Designing a minibinder against an arthropod guanylate cyclase

The surface in question lies on an arthropod guanylate cyclase, where helices, short strands and loops bring hydrophobic and charged side chains together. The binder meant to cover it has 66 residues. Every structure and binding outcome here is a computed prediction, and none comes from an assay.

Target sequence: MKDLQHEHMDILENEEIKLDWMFRFSLMHDVVKGMAYLHSSEIRSHGNLKSTNCVVDSRFVLKIADFGLHSIRIYDENDNEDSYAHWRRKLWTAPELLRMHSPPLEGTQKGDVYSFAIIAHEIVVRQGVFYTGNDMSPKEIIENVMYGSKTGFRPLLELANCDEGIMQVVRKCWAEEPTDRPDFQTLNQS

Starting binder: LIEFALDANGRPDRGSAFLAILIQGFSPEAREWIMAAKTPAERRARTEAEAERLEREGLPVPEFRL

Folding the sequences together gives this model.
């Protein structure tokens, strides 16, 4: 394998990268700000918001990537239906979208808010996407999100050592009912 | 694509935190040049300048995912 210094790097998975809480909150705010702009634009919704689509480049700019590629994603979704990668890609997807037979290709705005909550949890906990504290496969996680709880199966947040206000925001953003989730404009103002 | 300005209101060292991450993506020669700058502001300016040079020359520009 070639030297990773010349390739794409993951911030949250790299233990050599120290992240203080002010920087973590700043990253969350940047995502909210970017999504508020995107939701007010002609794009309307991303439909595939996840941490690997949040990119900081050498100009100190956070970019939200991979919007508007809905037709390409159709081919990817049919590629390997029962693979680890197939189920892992769904870990940011809102429960109501997972339950639809034919979800909108662009997703929904409230589906993007749910995806933000999963990203925020990744930033807060730094234990990988949808950390539950147990050895669960992505498929088992998705099955529990879709069917496993009246109030919704969610990542483990109670072990996070962070501000209660942030944890409350995360919980609101991944509410089971989409209409209970705040929109990004409201989040941007707080 | 969406941009934001760095917070000038005394947020501790957002630029330095970004640089600590971003510097790992540059060549050893570029890292030496960037880090030879004596102020954090100049180090950021050198980082941005090197990124612009790479882009003009059609070379990969360092970036990192969350």
């Amino acid at each position: 394998m070639k030297d990773l210094q010349h390739e794409h790097m993951d911030i949250l998975e790299n233990e050599e990268i120290k992240l203080d809480w002010m920087f973590r909150f700043s990253l969350m705010h940047d995502v909210v700000k970017g999504m508020a702009y995107l939701h007010s634009s002609e794009i309307r919704s991303h439909g595939n918001l996840k941490s690997t689509n949040c990119v900081v480049d050498s100009r100190f700019v956070l970019k939200i990537a991979d919007f508007g590629l809905h037709s390409i994603r159709i081919y990817d979704e049919n590629d390997n239906e029962d693979s680890y990668a197939h189920w892992r890609r769904k870990l940011w997807t809102a429960p109501e979208l997972l339950r639809m037979h034919s979800p909108p290709l662009e997703g929904t705005q409230k589906g993007d808010v749910y995806s933000f909550a999963i990203i925020a949890h990744e930033i807060v906990v730094r234990q990988g996407v949808f950390y539950t504290g147990n050895d669960m496969s992505p498929k088992e996680i998705i099955e529990n999100v879709m069917y496993g709880s009246k109030t919704g199966f969610r990542p483990l947040l109670e072990l996070a050592n962070c501000d209660e206000g942030i944890m409350q925001v995360v919980r609101k953003c991944w509410a089971e009912e989409p209409t209970d989730r705040p929109d990004f404009q409201t989040l941007n103002q707080s | 694509l969406i941009e934001f300005a760095l917070d000038a209101n005394g947020r501790p060292d957002r630029g330095s935190a970004f640089l600590a991450i971003l510097i790992q993506g540059f060549s050893p020669e570029a890292r030496e040049w960037i880090m030879a700058a004596k102020t954090p502001a100049e180090r950021r300016a050198r980082t941005e300048a090197e990124a612009e040079r790479l882009e003009r020359e059609g070379l990969p520009v360092p970036e990192f995912r969350l």

Each mutant is made from, and compared with, the best binder so far, called the parent sequence. Residues belong to the binder unless marked as the target's. At the outset, the model cannot place the binder with confidence.

1. With Leu19Arg in helix 1 and Glu55Ser in helix 3, the predicted bond with the target is weaker than in the parent sequence. One edit adds a positive charge and the other removes a negative one, but neither binder is placed reliably, so contacts cannot explain the loss.

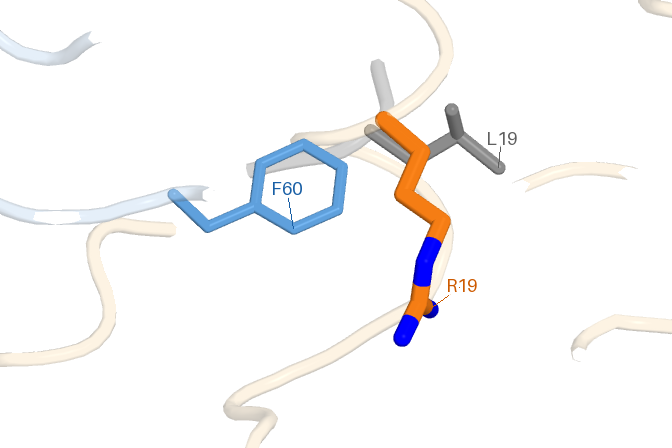
Leu19Arg near target Phe60, with the old side chain gray, the new one orange and target residues blue. Dashes in these pictures mark polar contacts in a single prediction; only those that persist from model to model count as bonds in the text.

2. The set Leu22Val, Ala51Tyr and Glu63Ile is predicted to underperform the parent sequence. The edits lie in helix 1, helix 3 and the C-terminal tail. The binding mode remains uncertain, and no single edit can be blamed.

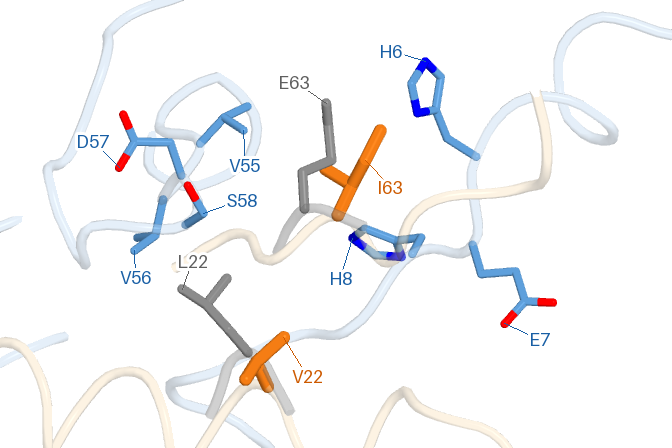
Glu63Ile and Leu22Val with target His6 to His8 and Val55 to Ser58.

3. At first look, the loop edit Arg11Thr seems neutral for predicted binding. The threonine makes no lasting contact with the target, and the starting binder remains the parent sequence.

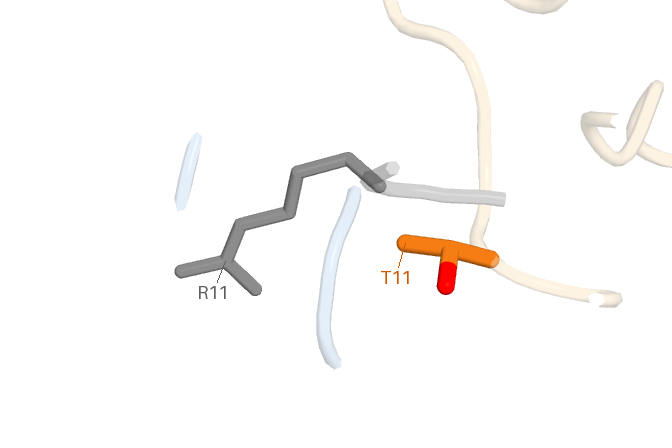
Arg11Thr, with the old binder laid onto the new pose and no target residue near enough to draw.

4. In silico, the affinity of the Gly15Glu mutant improves over the parent sequence. The binder now has a credible placement, with Glu15 of helix 1 lying against target Phe60. Replacing flexible glycine may steady the helix, and glutamate's methylene groups offer a surface for the ring. This mutant becomes the parent sequence.

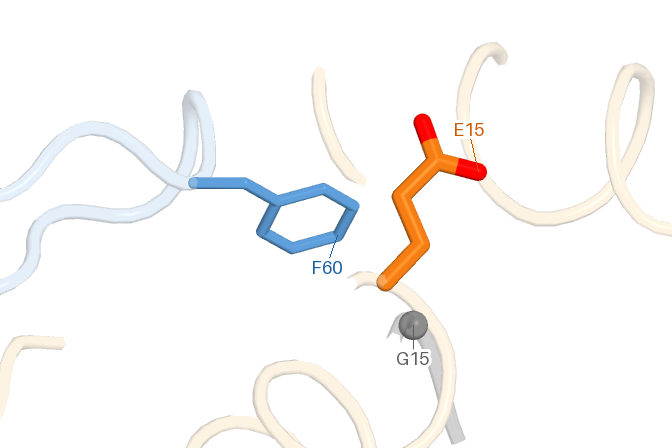
Gly15Glu beside target Phe60.

5. With Ala17Ser and Gln24Leu in helix 1 and Thr47Glu in helix 3, modelled binding is about as strong as in the parent sequence. Positions 17 and 47 keep their partners, target Phe23 and Phe60. Position 24 trades a glancing touch on target Met9 for packing on target Ile17, while Glu55 loses its salt bridge to target Arg59. Gains and losses may cancel, and the edits are not kept.

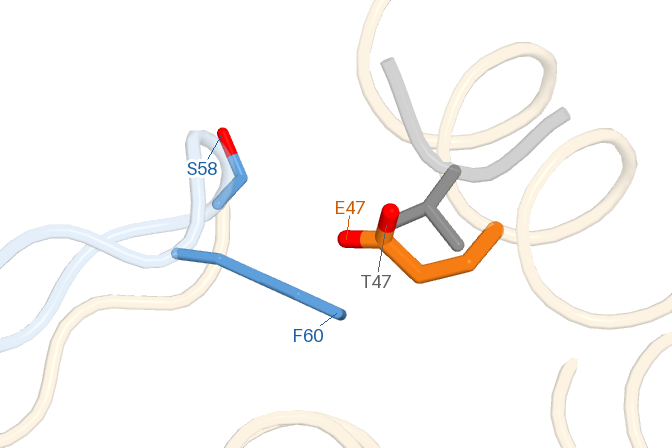
Thr47Glu with target Ser58 and Phe60.

6. The helix 1 edit Phe18Ile is predicted to outperform the parent sequence by a wide margin. Phenylalanine contacts target Phe23, Leu27, Val56 and Phe60, and isoleucine keeps all but Leu27. Arg14 also comes to rest on target Phe23. The smaller, branched side chain probably fits this hydrophobic patch better, letting the helix settle. The edit is carried forward.

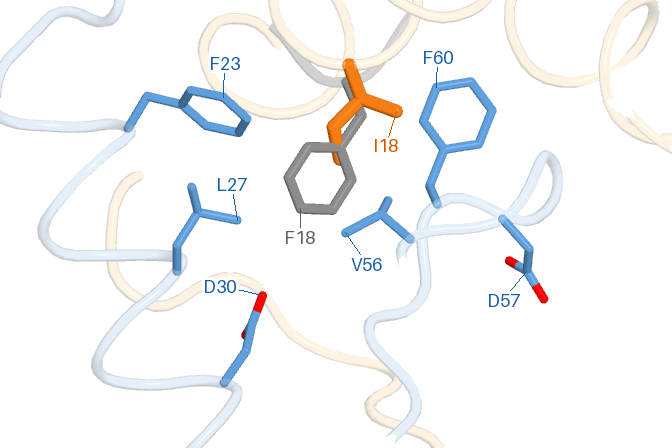
Phe18Ile among target Phe23, Leu27, Val56 and Phe60.

7. Taken together, Phe26Trp, Arg44His and Leu66Val seem to hurt predicted binding severely. Trp26, in a loop, leans more fully on target Ser58, and His44 in helix 3 stays on target Phe60. At the C-terminus, valine keeps the backbone hydrogen bonds to target Leu12 and Cys54 and reaches target Ile123, but gives up leucine's packing on target Ile11, Leu27 and Ser51. An underfilled pocket is a plausible cause, though the edits are not separated.

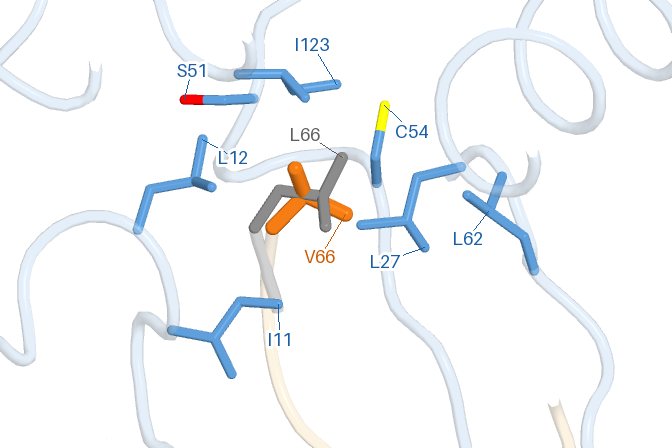
Leu66Val among target Ile11, Leu12, Leu27, Ser51, Cys54 and Ile123.

8. For Arg44Ser with Phe64Leu, computed affinity declines relative to the parent sequence. Ser44 still touches target Phe60. In the tail, Leu64 retains target Met9, Ile11 and the backbone bond to target Val56, but no longer packs on that valine. The binder shifts, and Arg14 loses its hydrogen bond to the backbone of target Phe60. Either smaller side chain might loosen the fit.

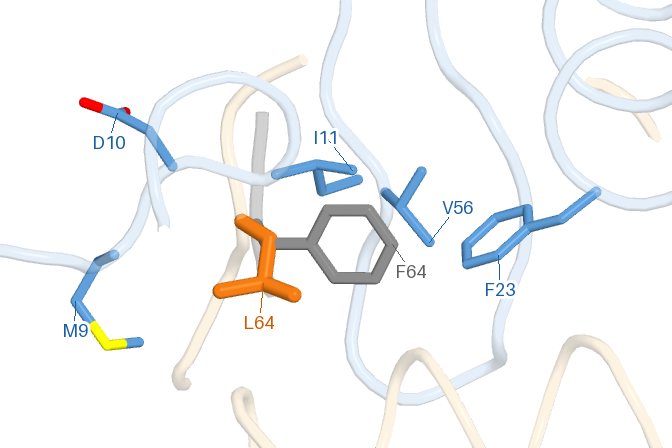
Phe64Leu with target Met9, Ile11, Phe23 and Val56.

9. With Ala17Gln and Val61Pro, the expected bond with the target is stronger than in the parent sequence. Glutamine keeps alanine's contact with target Phe23 and is long enough to add a hydrogen bond to target Asp20. Proline, like valine, only grazes target Ser58, but may stiffen the start of the tail. Either could contribute, and both are carried forward.

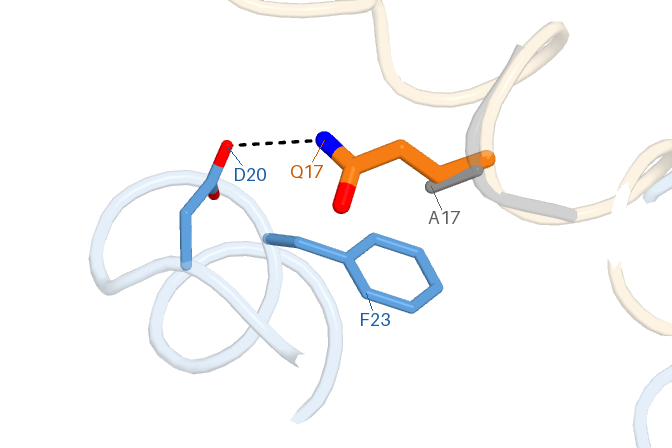
Ala17Gln with target Asp20 and Phe23.

10. The tail edit Arg65Leu is predicted to fall far short of the parent sequence. Arginine forms a salt bridge with target Asp10, packs on target His8 and Thr52, and makes backbone hydrogen bonds with target Met9 and Ile11. With leucine, the model can no longer place the binder reliably. The charge pair probably helps anchor the whole tail.

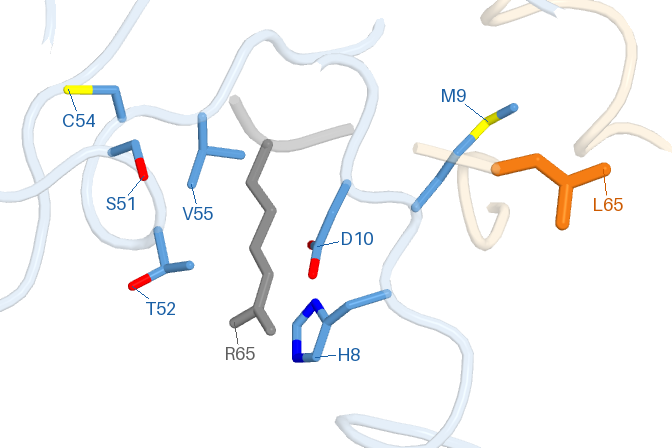
Arg65Leu, laid onto the earlier design's pose, with target His8, Met9, Asp10 and Thr52.

11. Gln24Pro seems to leave predicted binding about where it is. Neither residue keeps a contact with the target. Proline usually disrupts helices, but may be tolerated here because it falls near the end of helix 1. The parent sequence stays.

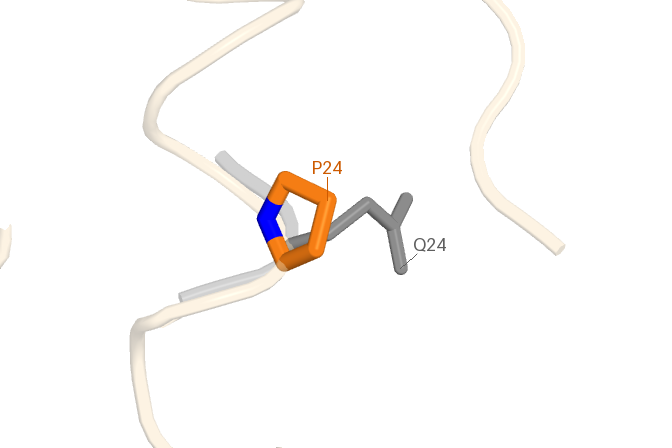
Arg-free close-up of Gln24Pro, with no target residue near enough to draw.

12. In silico, the mutant carrying Arg11Lys, Arg65Tyr and Leu66Val loses affinity relative to the parent sequence. Lys11 gives up arginine's faint contacts with target Asp20 and Met22. Tyr65 packs on target His8, Thr52 and Val55, but lacks the salt bridge and both backbone bonds. Val66 again misses target Ile11 and Ser51, and now loses target Leu12 too. A looser tail is the likely explanation.

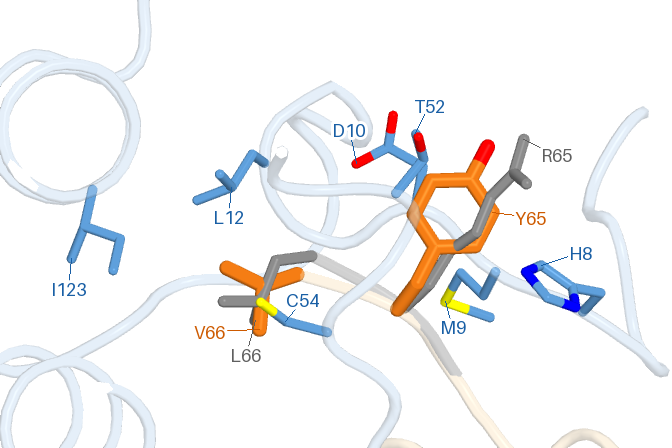
Leu66Val and Arg65Tyr with target His8, Asp10, Leu12, Thr52, Cys54 and Ile123.

13. With Ile18Phe, modelled binding is much weaker than in the parent sequence. The restored ring adds target Leu27 and Val61 to its neighbours, yet Arg14 loses its bond to the backbone of target Phe60, and Phe64 stops packing on target Val56. This reversal supports the reading of mutant 6: a bulky residue can touch more of the target while unseating the residues around it.

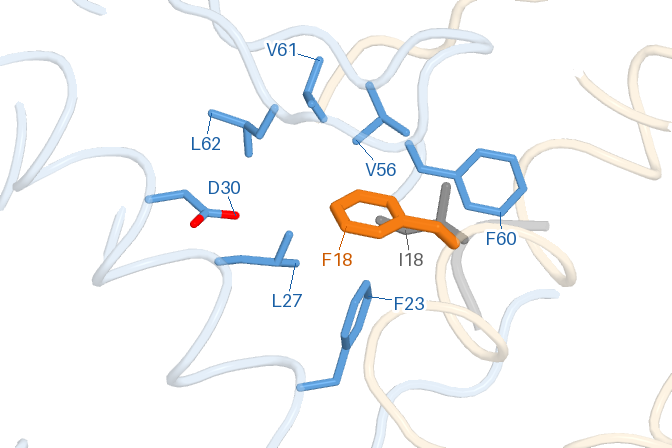
Ile18Phe among target Phe23, Leu27, Val56, Phe60 and Val61.

14. Arg11Thr, now in the current background, is predicted to roughly match the parent sequence. Arginine only brushes target Asp20 and Met22, and threonine has no stable partner, so little appears to be at stake. The parent sequence is unchanged.

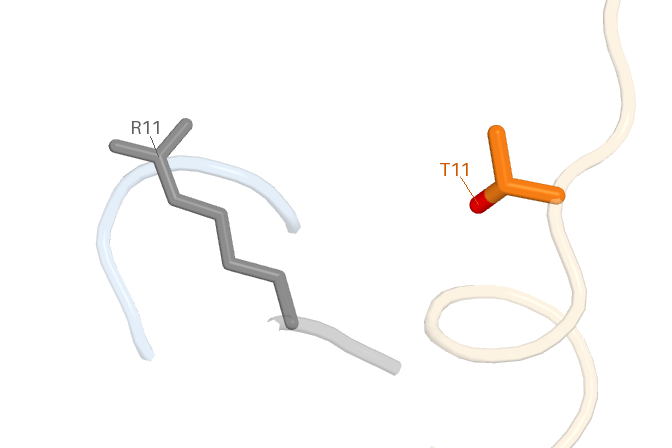
Arg11Thr, with the old binder laid onto the new pose and no target residue close enough to show.

15. Together, Phe4Asn, Arg11Thr and Glu48Ile seem to help predicted binding. Loop residues Asn4 and Thr11 make no consistent target contact. In helix 3, Glu48 packs only on target Arg59, whereas isoleucine also reaches target Phe60. Added hydrophobic cover for that ring is a reasonable explanation, although the edit is not tested alone. All three are carried forward.

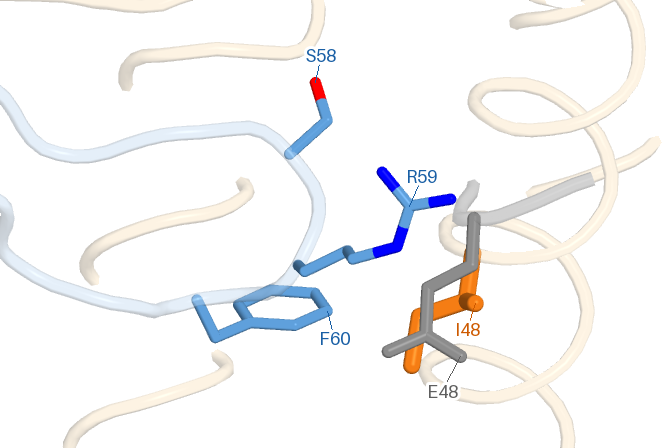
Glu48Ile with target Ser58, Arg59 and Phe60.

16. For the helix 1 edit Leu22Phe, computed affinity falls below that of the parent sequence. Leucine rests on target Ser58, and phenylalanine also reaches target Asp57. A large nonpolar ring may crowd this polar turn or shield the aspartate from water.

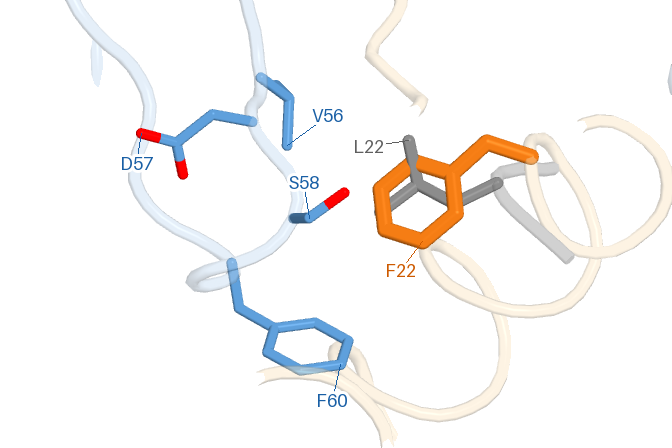
Leu22Phe with target Val56, Asp57, Ser58 and Phe60.

17. With Glu3Asp, Pro61Val and Leu66Met, the predicted bond is weaker than in the parent sequence. Position 3 stays clear of the target, and position 61 still just skims target Ser58. Met66 keeps most of leucine's contacts and adds target Ile123, but trades packing on target Ile11 for a backbone bond to it. The contacts give no clear cause, though both tail edits may add flexibility.

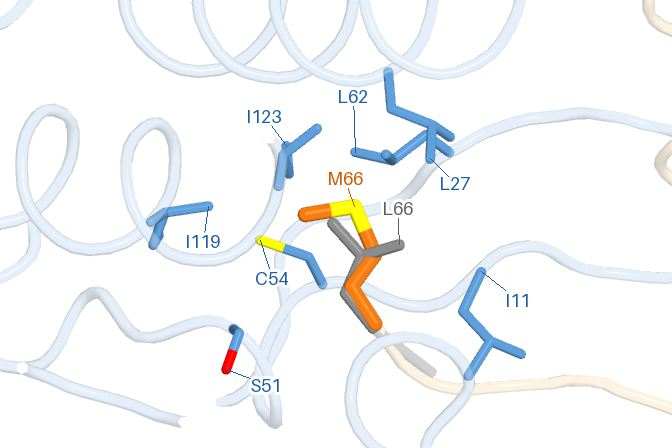
Leu66Met among target Ile11, Leu27, Ser51, Cys54, Leu62, Ile119 and Ile123.

The best design overall is mutant 15, which carries Phe4Asn, Arg11Thr, Gly15Glu, Ala17Gln, Phe18Ile, Glu48Ile and Val61Pro. It is predicted to bind far better than the start, with a confidently modelled interface.

Final binder: LIENALDANGTPDRESQILAILIQGFSPEAREWIMAAKTPAERRARTIAEAERLEREGLPPPEFRL

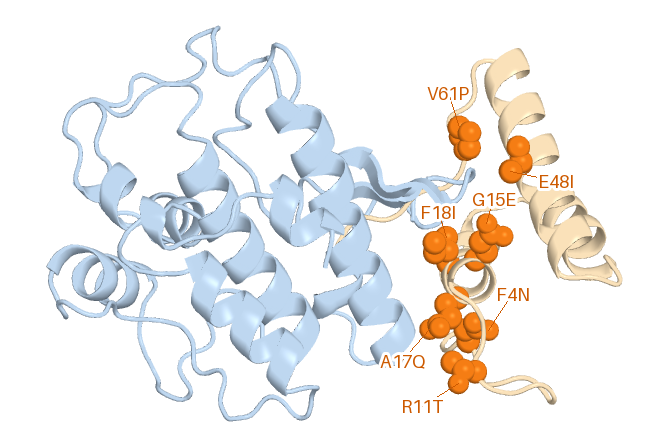
The final complex, with the target pale blue, the binder pale orange and side chains that differ from the start as orange spheres.

The predictions favor a binder that holds this target with two helices and a tail. In helix 1, they favor a compact hydrophobic isoleucine at 18 against target Phe23, Val56 and Phe60, with Ile21 packing nearby and glutamate rather than glycine at 15. Polar partners border this patch: Arg14 pairs with target Asp30, and Gln17 with target Asp20. Helix 3 covers target Phe60 with Arg44, Thr47 and Ile48, while Glu52 and Glu55 form salt bridges with target Arg59.

The tail makes backbone hydrogen bonds with the target, and the favored side chains there are aromatic Phe64, positively charged Arg65 for target Asp10, and pocket-filling Leu66. The predictions argue against phenylalanine at 18 or 22 and against removing the charge at 65. They also discourage replacing Phe64 or Leu66, although that evidence comes only from combined edits. Positions 11 and 24 appear tolerant of change.